Shaping a minibinder against thioredoxin

A methionine sits on a surface loop of thioredoxin, with an arginine close by and a tryptophan on a neighbouring loop. This patch is our target, and a 90-residue minibinder lays its third and fourth helices across it.

The target reads: MVMEITDQSFAAEVLKSDKPVLVDFWAPWCGPCRMVAPIIDKLSTKYEGKFKFCKLNVDENKTTAAQYRVMSIPTLLFFKSGQVADMVVGAVPESALSQKIDQLLQK

The starting binder reads: SIQEEADARRLIRLLEKLADAVEKKASPESLRRVIDEMKEAVKKSAFSPVIRIQSEGFVDGSYEMLDAGDFEALGKYAKRFVDVIKLELQ

Computed backbone of the complex, before any changes:
């Protein structure tokens, strides 16, 4: 399940998470973002309980996107222990995301 | 850096040109020329790795929106990028 987060909930849901987190930075007008969304939904089911999946609408939540220098969408930021651990820019295949998720789940 | 700030200001000018051209319904050829200028500006820039990757992603996405005929999205995309880059200059 992909959780919708905001500038106000970002710290609690992402930075303080005890699980690694993928944050999908998106906007309704972004065609490629809509193509990535079903891939993220699928991964959220596959990794349920091990990895947290969030999405943040950059039109409605400008502070967090600016803080992390998200200028291009979609951008997928991977967080571990409150820090950015990886970044993917643009629409990518499911296997590329799954590979990064698997790497982050390794201790 | 002084060079990175100059590169960012050049990119802002091109983004504003793109957004204005979209609003005035410039031809796809004219819009593509501006995106081409942005691509060259990013290529020659001294941007840090994060800003470079984001800027390159923006250029790629802009071509995709133009090719799809999604001019409203292209305009919004350009305006948003300006807002974010301006914060980097503060």
């Amino acid at each position: 399940m992909v959780m919708e987060i905001t500038d106000q909930s970002f710290a609690a849901e992402v930075l303080k998470s005890d699980k690694p987190v993928l944050v999908d930075f998106w906007a309704p007008w972004c065609g490629p973002c809509r193509m990535v969304a079903p891939i993220i939904d699928k991964l959220s089911t596959k990794y349920e309980g091990k990895f947290k999946f969030c999405k943040l609408n950059v039109d409605e939540n400008k502070t967090t996107a600016a803080q992390y220098r998200v200028m291009s969408i979609p951008t997928l930021l991977f967080f571990k222990s409150g820090q950015v651990a990886d970044m993917v820019v643009g629409a990518v295949p499911e296997s590329a995301l799954s590979q990064k998720i698997d790497q982050l789940l390794q201790k | 850096s002084i060079q990175e700030e100059a590169d960012a200001r050049r990119l802002i000018r091109l983004l504003e040109k793109l957004a204005d051209a979209v609003e005035k319904k410039a031809s796809p050829e004219s819009l593509r020329r501006v995106i081409d200028e942005m691509k060259e500006a990013v290529k020659k820039s001294a941007f840090s790795p994060v800003i470079r990757i984001q800027s390159e992603g923006f250029v790629d996405g802009s071509y995709e929106m133009l090719d799809a005929g999604d001019f409203e999205a292209l305009g919004k995309y350009a305006k948003r990028f300006v807002d974010v880059i301006k914060l980097e200059l503060q």

Structures and outcomes alike are computed, not measured, and each effect comes from comparing how two predicted interfaces score. Every swap is in the binder, and each design is judged against the parent sequence, meaning the best so far.

We begin with G57L+R80G. On helix 3, G57 grazes target S72 and V89; on helix 4, R80 rests on target V58 and hydrogen-bonds to the backbone of V70 and M71. This design is predicted to bind far more weakly, and it has no reliable placement. Leucine may crowd the target, or glycine may cost bonds and loosen the helix.

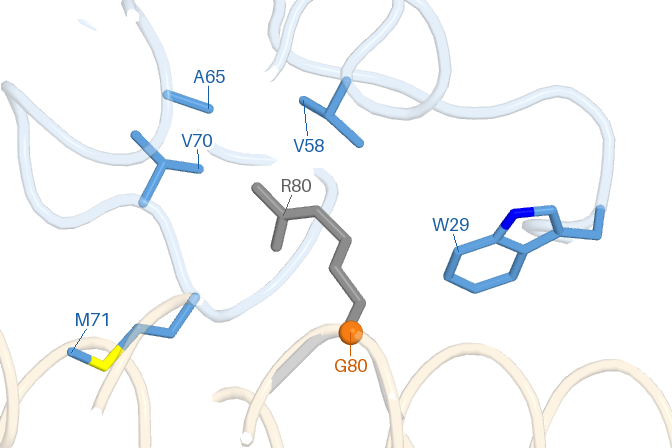
R80G, laid onto the parent's pose, with the old side chain gray, the new residue orange, and target residues including V58, V70 and M71 blue. Each close-up shows one of several predicted models, with close polar atoms joined by dashes; the description keeps to bonds found in a majority of the models.

R80W changes that same loop-binding arginine alone. The swap is predicted to be tolerated, with no gain. Tryptophan spreads over target W29, V58 and M71 through I73, and bonds to the backbone of V58. Broad packing apparently compensates for the lost bonds, but we keep arginine.

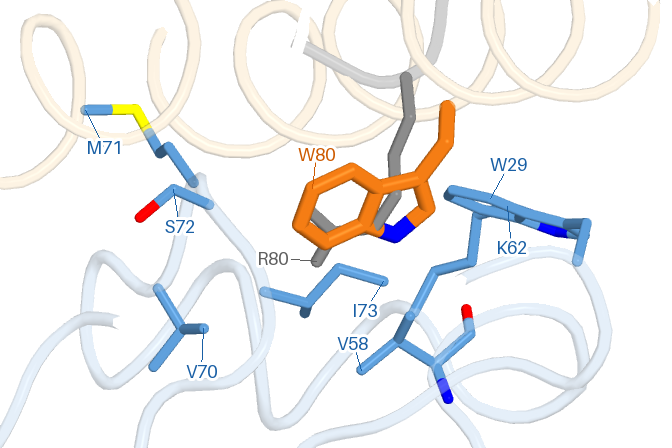
R80W among target W29, V58, M71, S72 and I73.

Y77L replaces a helix 4 tyrosine that lies against target W29, S72 and I73 and bonds to the I73 backbone. The modelled interaction gets weaker. Leucine keeps W29 and S72 but misses I73, and binder M65 leaves W29, so the ring's reach probably matters.

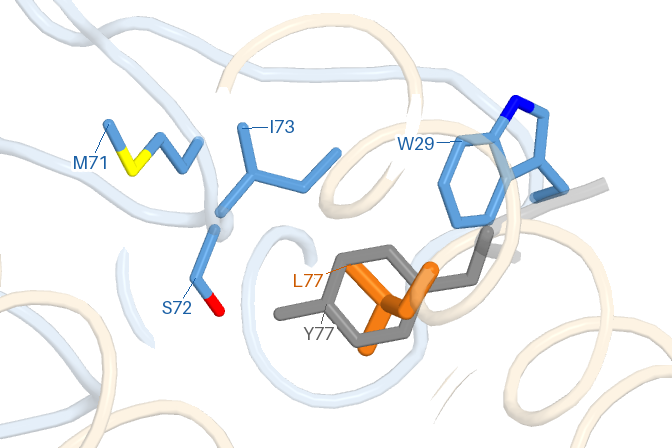
Y77L beside target W29, S72 and I73.

Now take F81A+E88I, both on helix 4. F81 presses on target M71, and E88 forms a salt bridge with target R69. The pair is predicted to bind far more tightly and becomes the parent sequence. Both new residues keep those partners, without the salt bridge, while binder F58 gains target M71 and binder L87 gains target A66. Removing a bulky ring may let the helices settle around the methionine, though we cannot credit either swap alone.

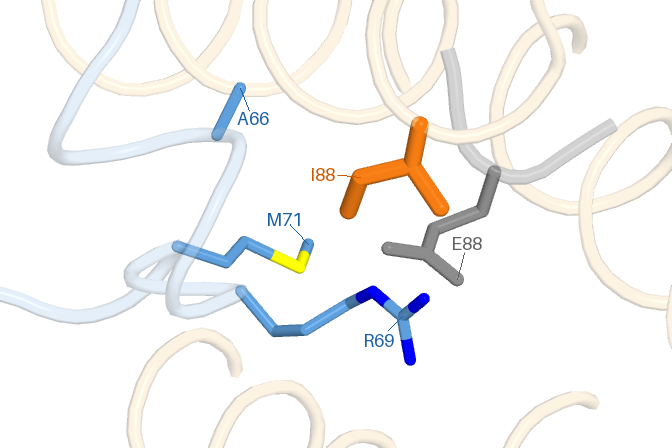
E88I with target A66, R69 and M71.

L15F sits back on helix 1, where the leucine only brushes target M71. It is inferior by the score. The phenylalanine finds no lasting contact, and binder F58 and A81 both lose M71, which suggests that added bulk disturbs the binding helices from behind.

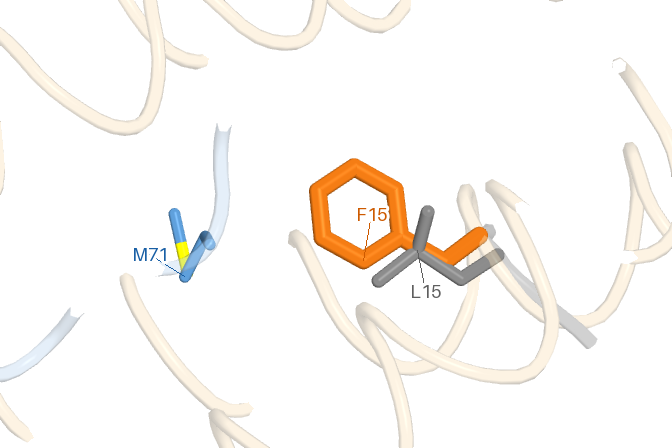
L15F and target M71.

In Q54T+K76L, the helix 4 lysine starts against target W29. The helix 3 glutamine touches target R69 and V70 and hydrogen-bonds to T75 and the backbone of M71 and S72. The change is predicted to be severely damaging, and no dependable complex emerges. Threonine is probably too short to make those bonds, although the leucine may contribute.

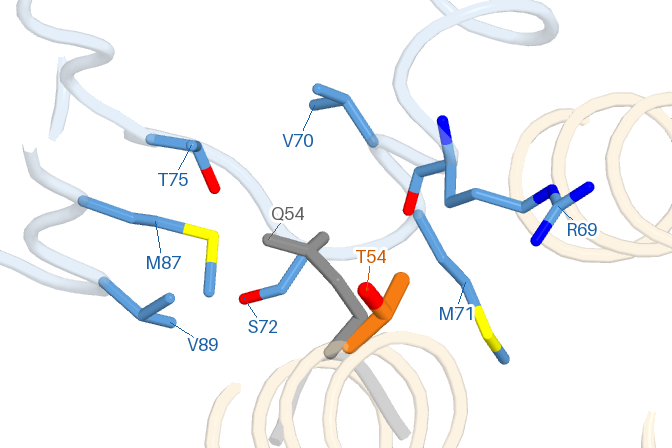
Q54T, laid onto the parent's pose, near target M71, S72 and T75.

S55Q+K76E alters a helix 3 serine that skims target M71, along with the lysine on target W29. Predicted binding is much weaker, and the binder's position is uncertain. A longer residue at 55 could crowd the interface, or the charge reversal at 76 could be responsible.

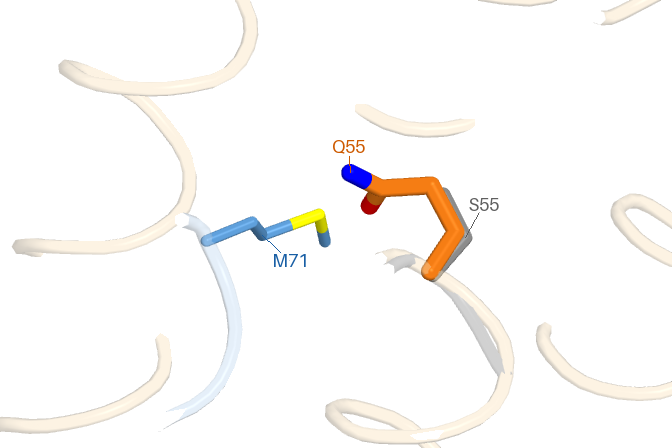
S55Q, laid onto the parent's pose, next to target M71.

D70W lies in a binder loop, where the aspartate hardly reaches target W29. The swap is predicted to be harmful. Tryptophan picks up target G31, but binder A81 loses target M71, so a contact at the rim may come at the expense of the central fit.

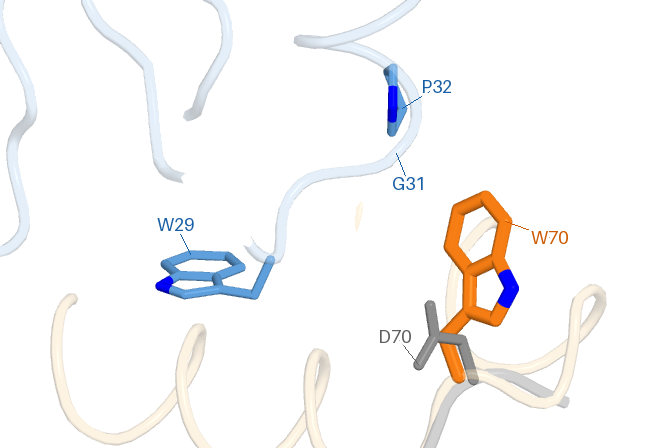
D70W near target W29, G31 and P32.

E64W+D70V changes that aspartate together with a helix 3 glutamate at the fringe of target P32. Here the modelled interaction weakens. W64 lies on target G31 and P32, while the valine makes no stable contact. The contacts alone do not explain the decline.

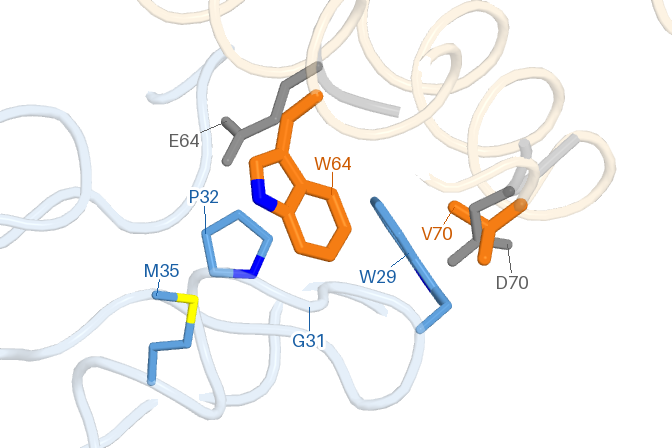
E64W+D70V with target W29, G31, P32 and M35.

Consider V50Y+F58D on helix 3, where V50 leans on target R69 and F58 on target M71. By the score, this design is inferior. Yet the tyrosine adds target Y68 and M87, and the aspartate touches M71 and S72, each forming a hydrogen bond. Placing a charge against the greasy methionine may cost more than these contacts return, though the tyrosine could share the blame.

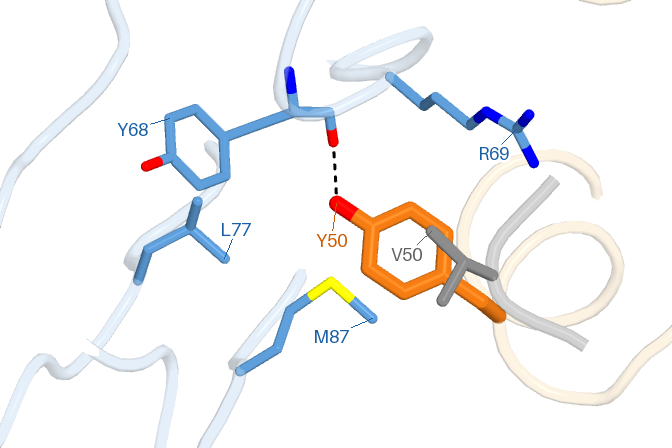
V50Y among target Y68, R69 and M87.

With G57A+L87M, we change a glycine whose backbone now bonds to target S72 and a helix 4 leucine resting on target A66. Together they are predicted to be harmless, and the parent sequence stays. Alanine meets target V89, and methionine spans target K62, T63 and A66. Losses elsewhere, including binder I53 against V89, may cancel these gains.

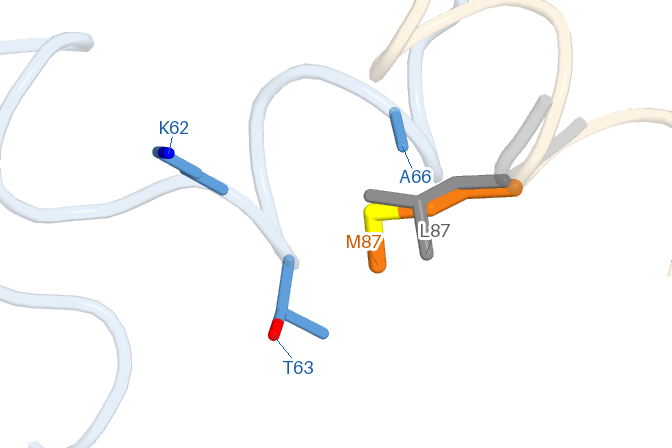
L87M against target K62, T63 and A66.

V50W+Q54K replaces the valine on target R69 and the glutamine bonded to target M71, S72 and T75. The modelled interaction gets far weaker, leaving no trustworthy arrangement to inspect. Lysine can donate hydrogen bonds but cannot accept them as glutamine does, which is one plausible cause; the tryptophan's bulk is another.

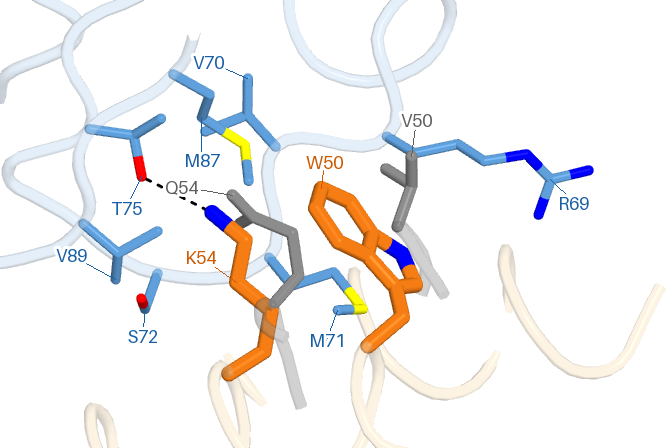
V50W+Q54K with target R69, M71, S72 and T75.

Y77V revisits the tyrosine, which in this parent covers target W29, S72 and I73 and bonds to the latter two. The design is predicted to bind more weakly. Valine retains only W29, presumably because it is too short to bridge the two target loops.

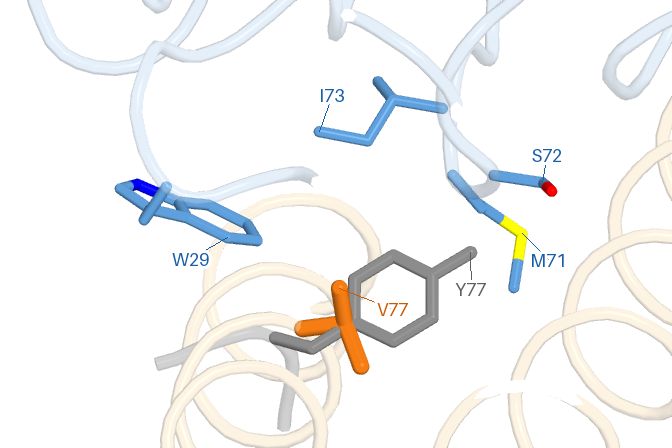
Y77V beside target W29, S72 and I73.

Y77L, now on the F81A+E88I background, replaces that same bridging ring. It is predicted to be damaging here too. Leucine touches only target W29, and binder F58 and A81 come away from target M71. Hydrophobicity without the ring's reach seems insufficient.

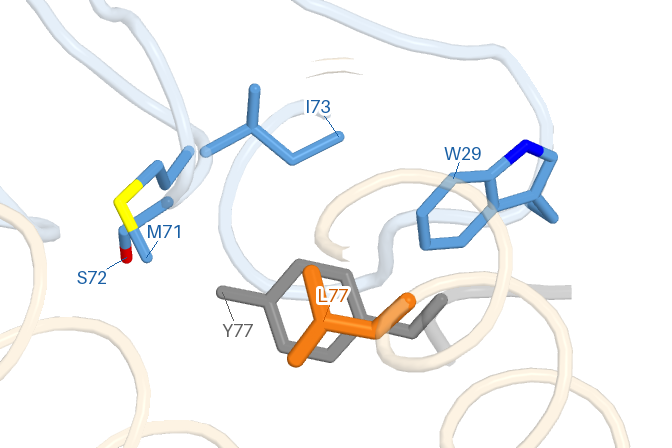
Y77L with target W29, M71, S72 and I73.

In V50E+K76F, the old residues lie against target R69 and W29, respectively. The result is far inferior by the score. Phenylalanine still meets W29, but the glutamate scarcely reaches R69, and the salt bridge you might expect is absent. Lost packing at 50 or the lost charge at 76 could be behind this.

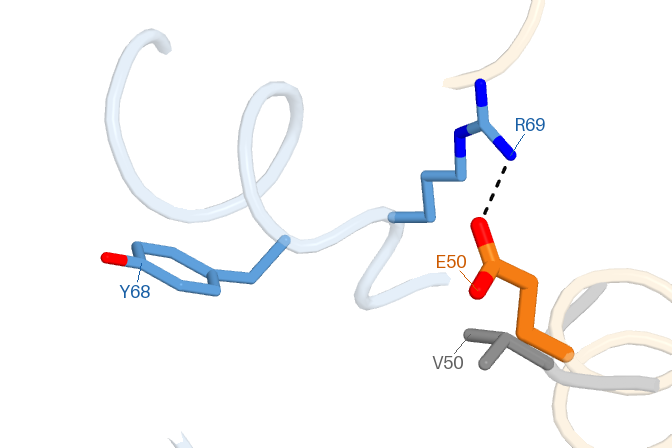
V50E near target Y68 and R69.

V84I enlarges a helix 4 residue in only glancing contact with target A66, V70 and M71. Predicted binding is essentially unchanged, so valine stays. Isoleucine settles on target K62, A65 and A66, while binder F58 and A81 lose M71, in what looks like an even trade.

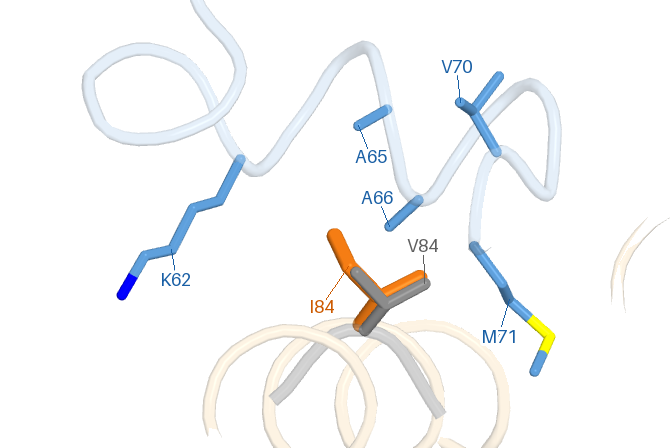
V84I against target K62, A65 and A66.

F58L replaces the helix 3 ring that rests on target M71. The swap is predicted to be advantageous, and we carry it forward. Leucine touches target M71 and S72, binder I51 and Q54 close in on M71, and binder R80 reaches target W29, although binder M65 and Y77 give up some contacts. A smaller hydrophobic side chain probably lets its neighbours fit around the methionine more snugly.

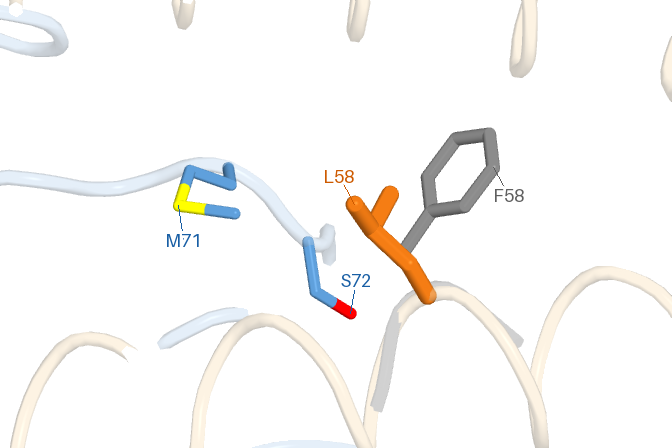
F58L beside target M71 and S72.

The best design overall is therefore F58L+F81A+E88I. Its interface is modelled with confidence, and it is predicted to bind far more tightly than the start.

Its sequence reads: SIQEEADARRLIRLLEKLADAVEKKASPESLRRVIDEMKEAVKKSAFSPVIRIQSEGLVDGSYEMLDAGDFEALGKYAKRAVDVIKLILQ

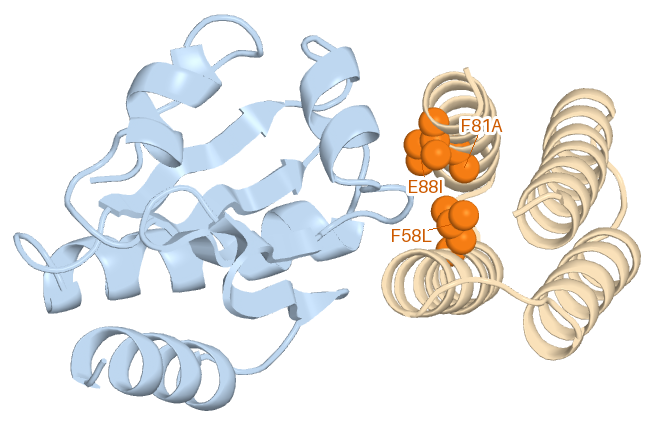
The whole final complex, with the target pale blue, the binder pale orange, and the side chains of F58L+F81A+E88I as orange spheres.

So what does this target want? The predictions favor a pocket of moderately sized hydrophobic side chains around target M71, supplied by binder I51, L58, V84, I85 and I88, with a small alanine at 81 that was tested only alongside I88. On the flanks, binder V50 covers target R69, binder I53 covers target M87 and V89, and binder L87 covers target A66.

They also favor keeping glutamine at binder position 54 to hydrogen-bond with the target loop, and tyrosine at 77 to span target W29 and I73. Position 80 accepts a large residue that can both pack and donate a hydrogen bond, whether arginine or tryptophan. A small residue at 57 and lysine at 76 are the cautious choices, though these positions, like 54, changed only in pairs.

What the predictions discourage is shortening the tyrosine, adding bulk behind the pocket, and placing tryptophans at the rim near target G31. Less certainly, they also argue against acidic residues at binder positions 50, 58 and 76.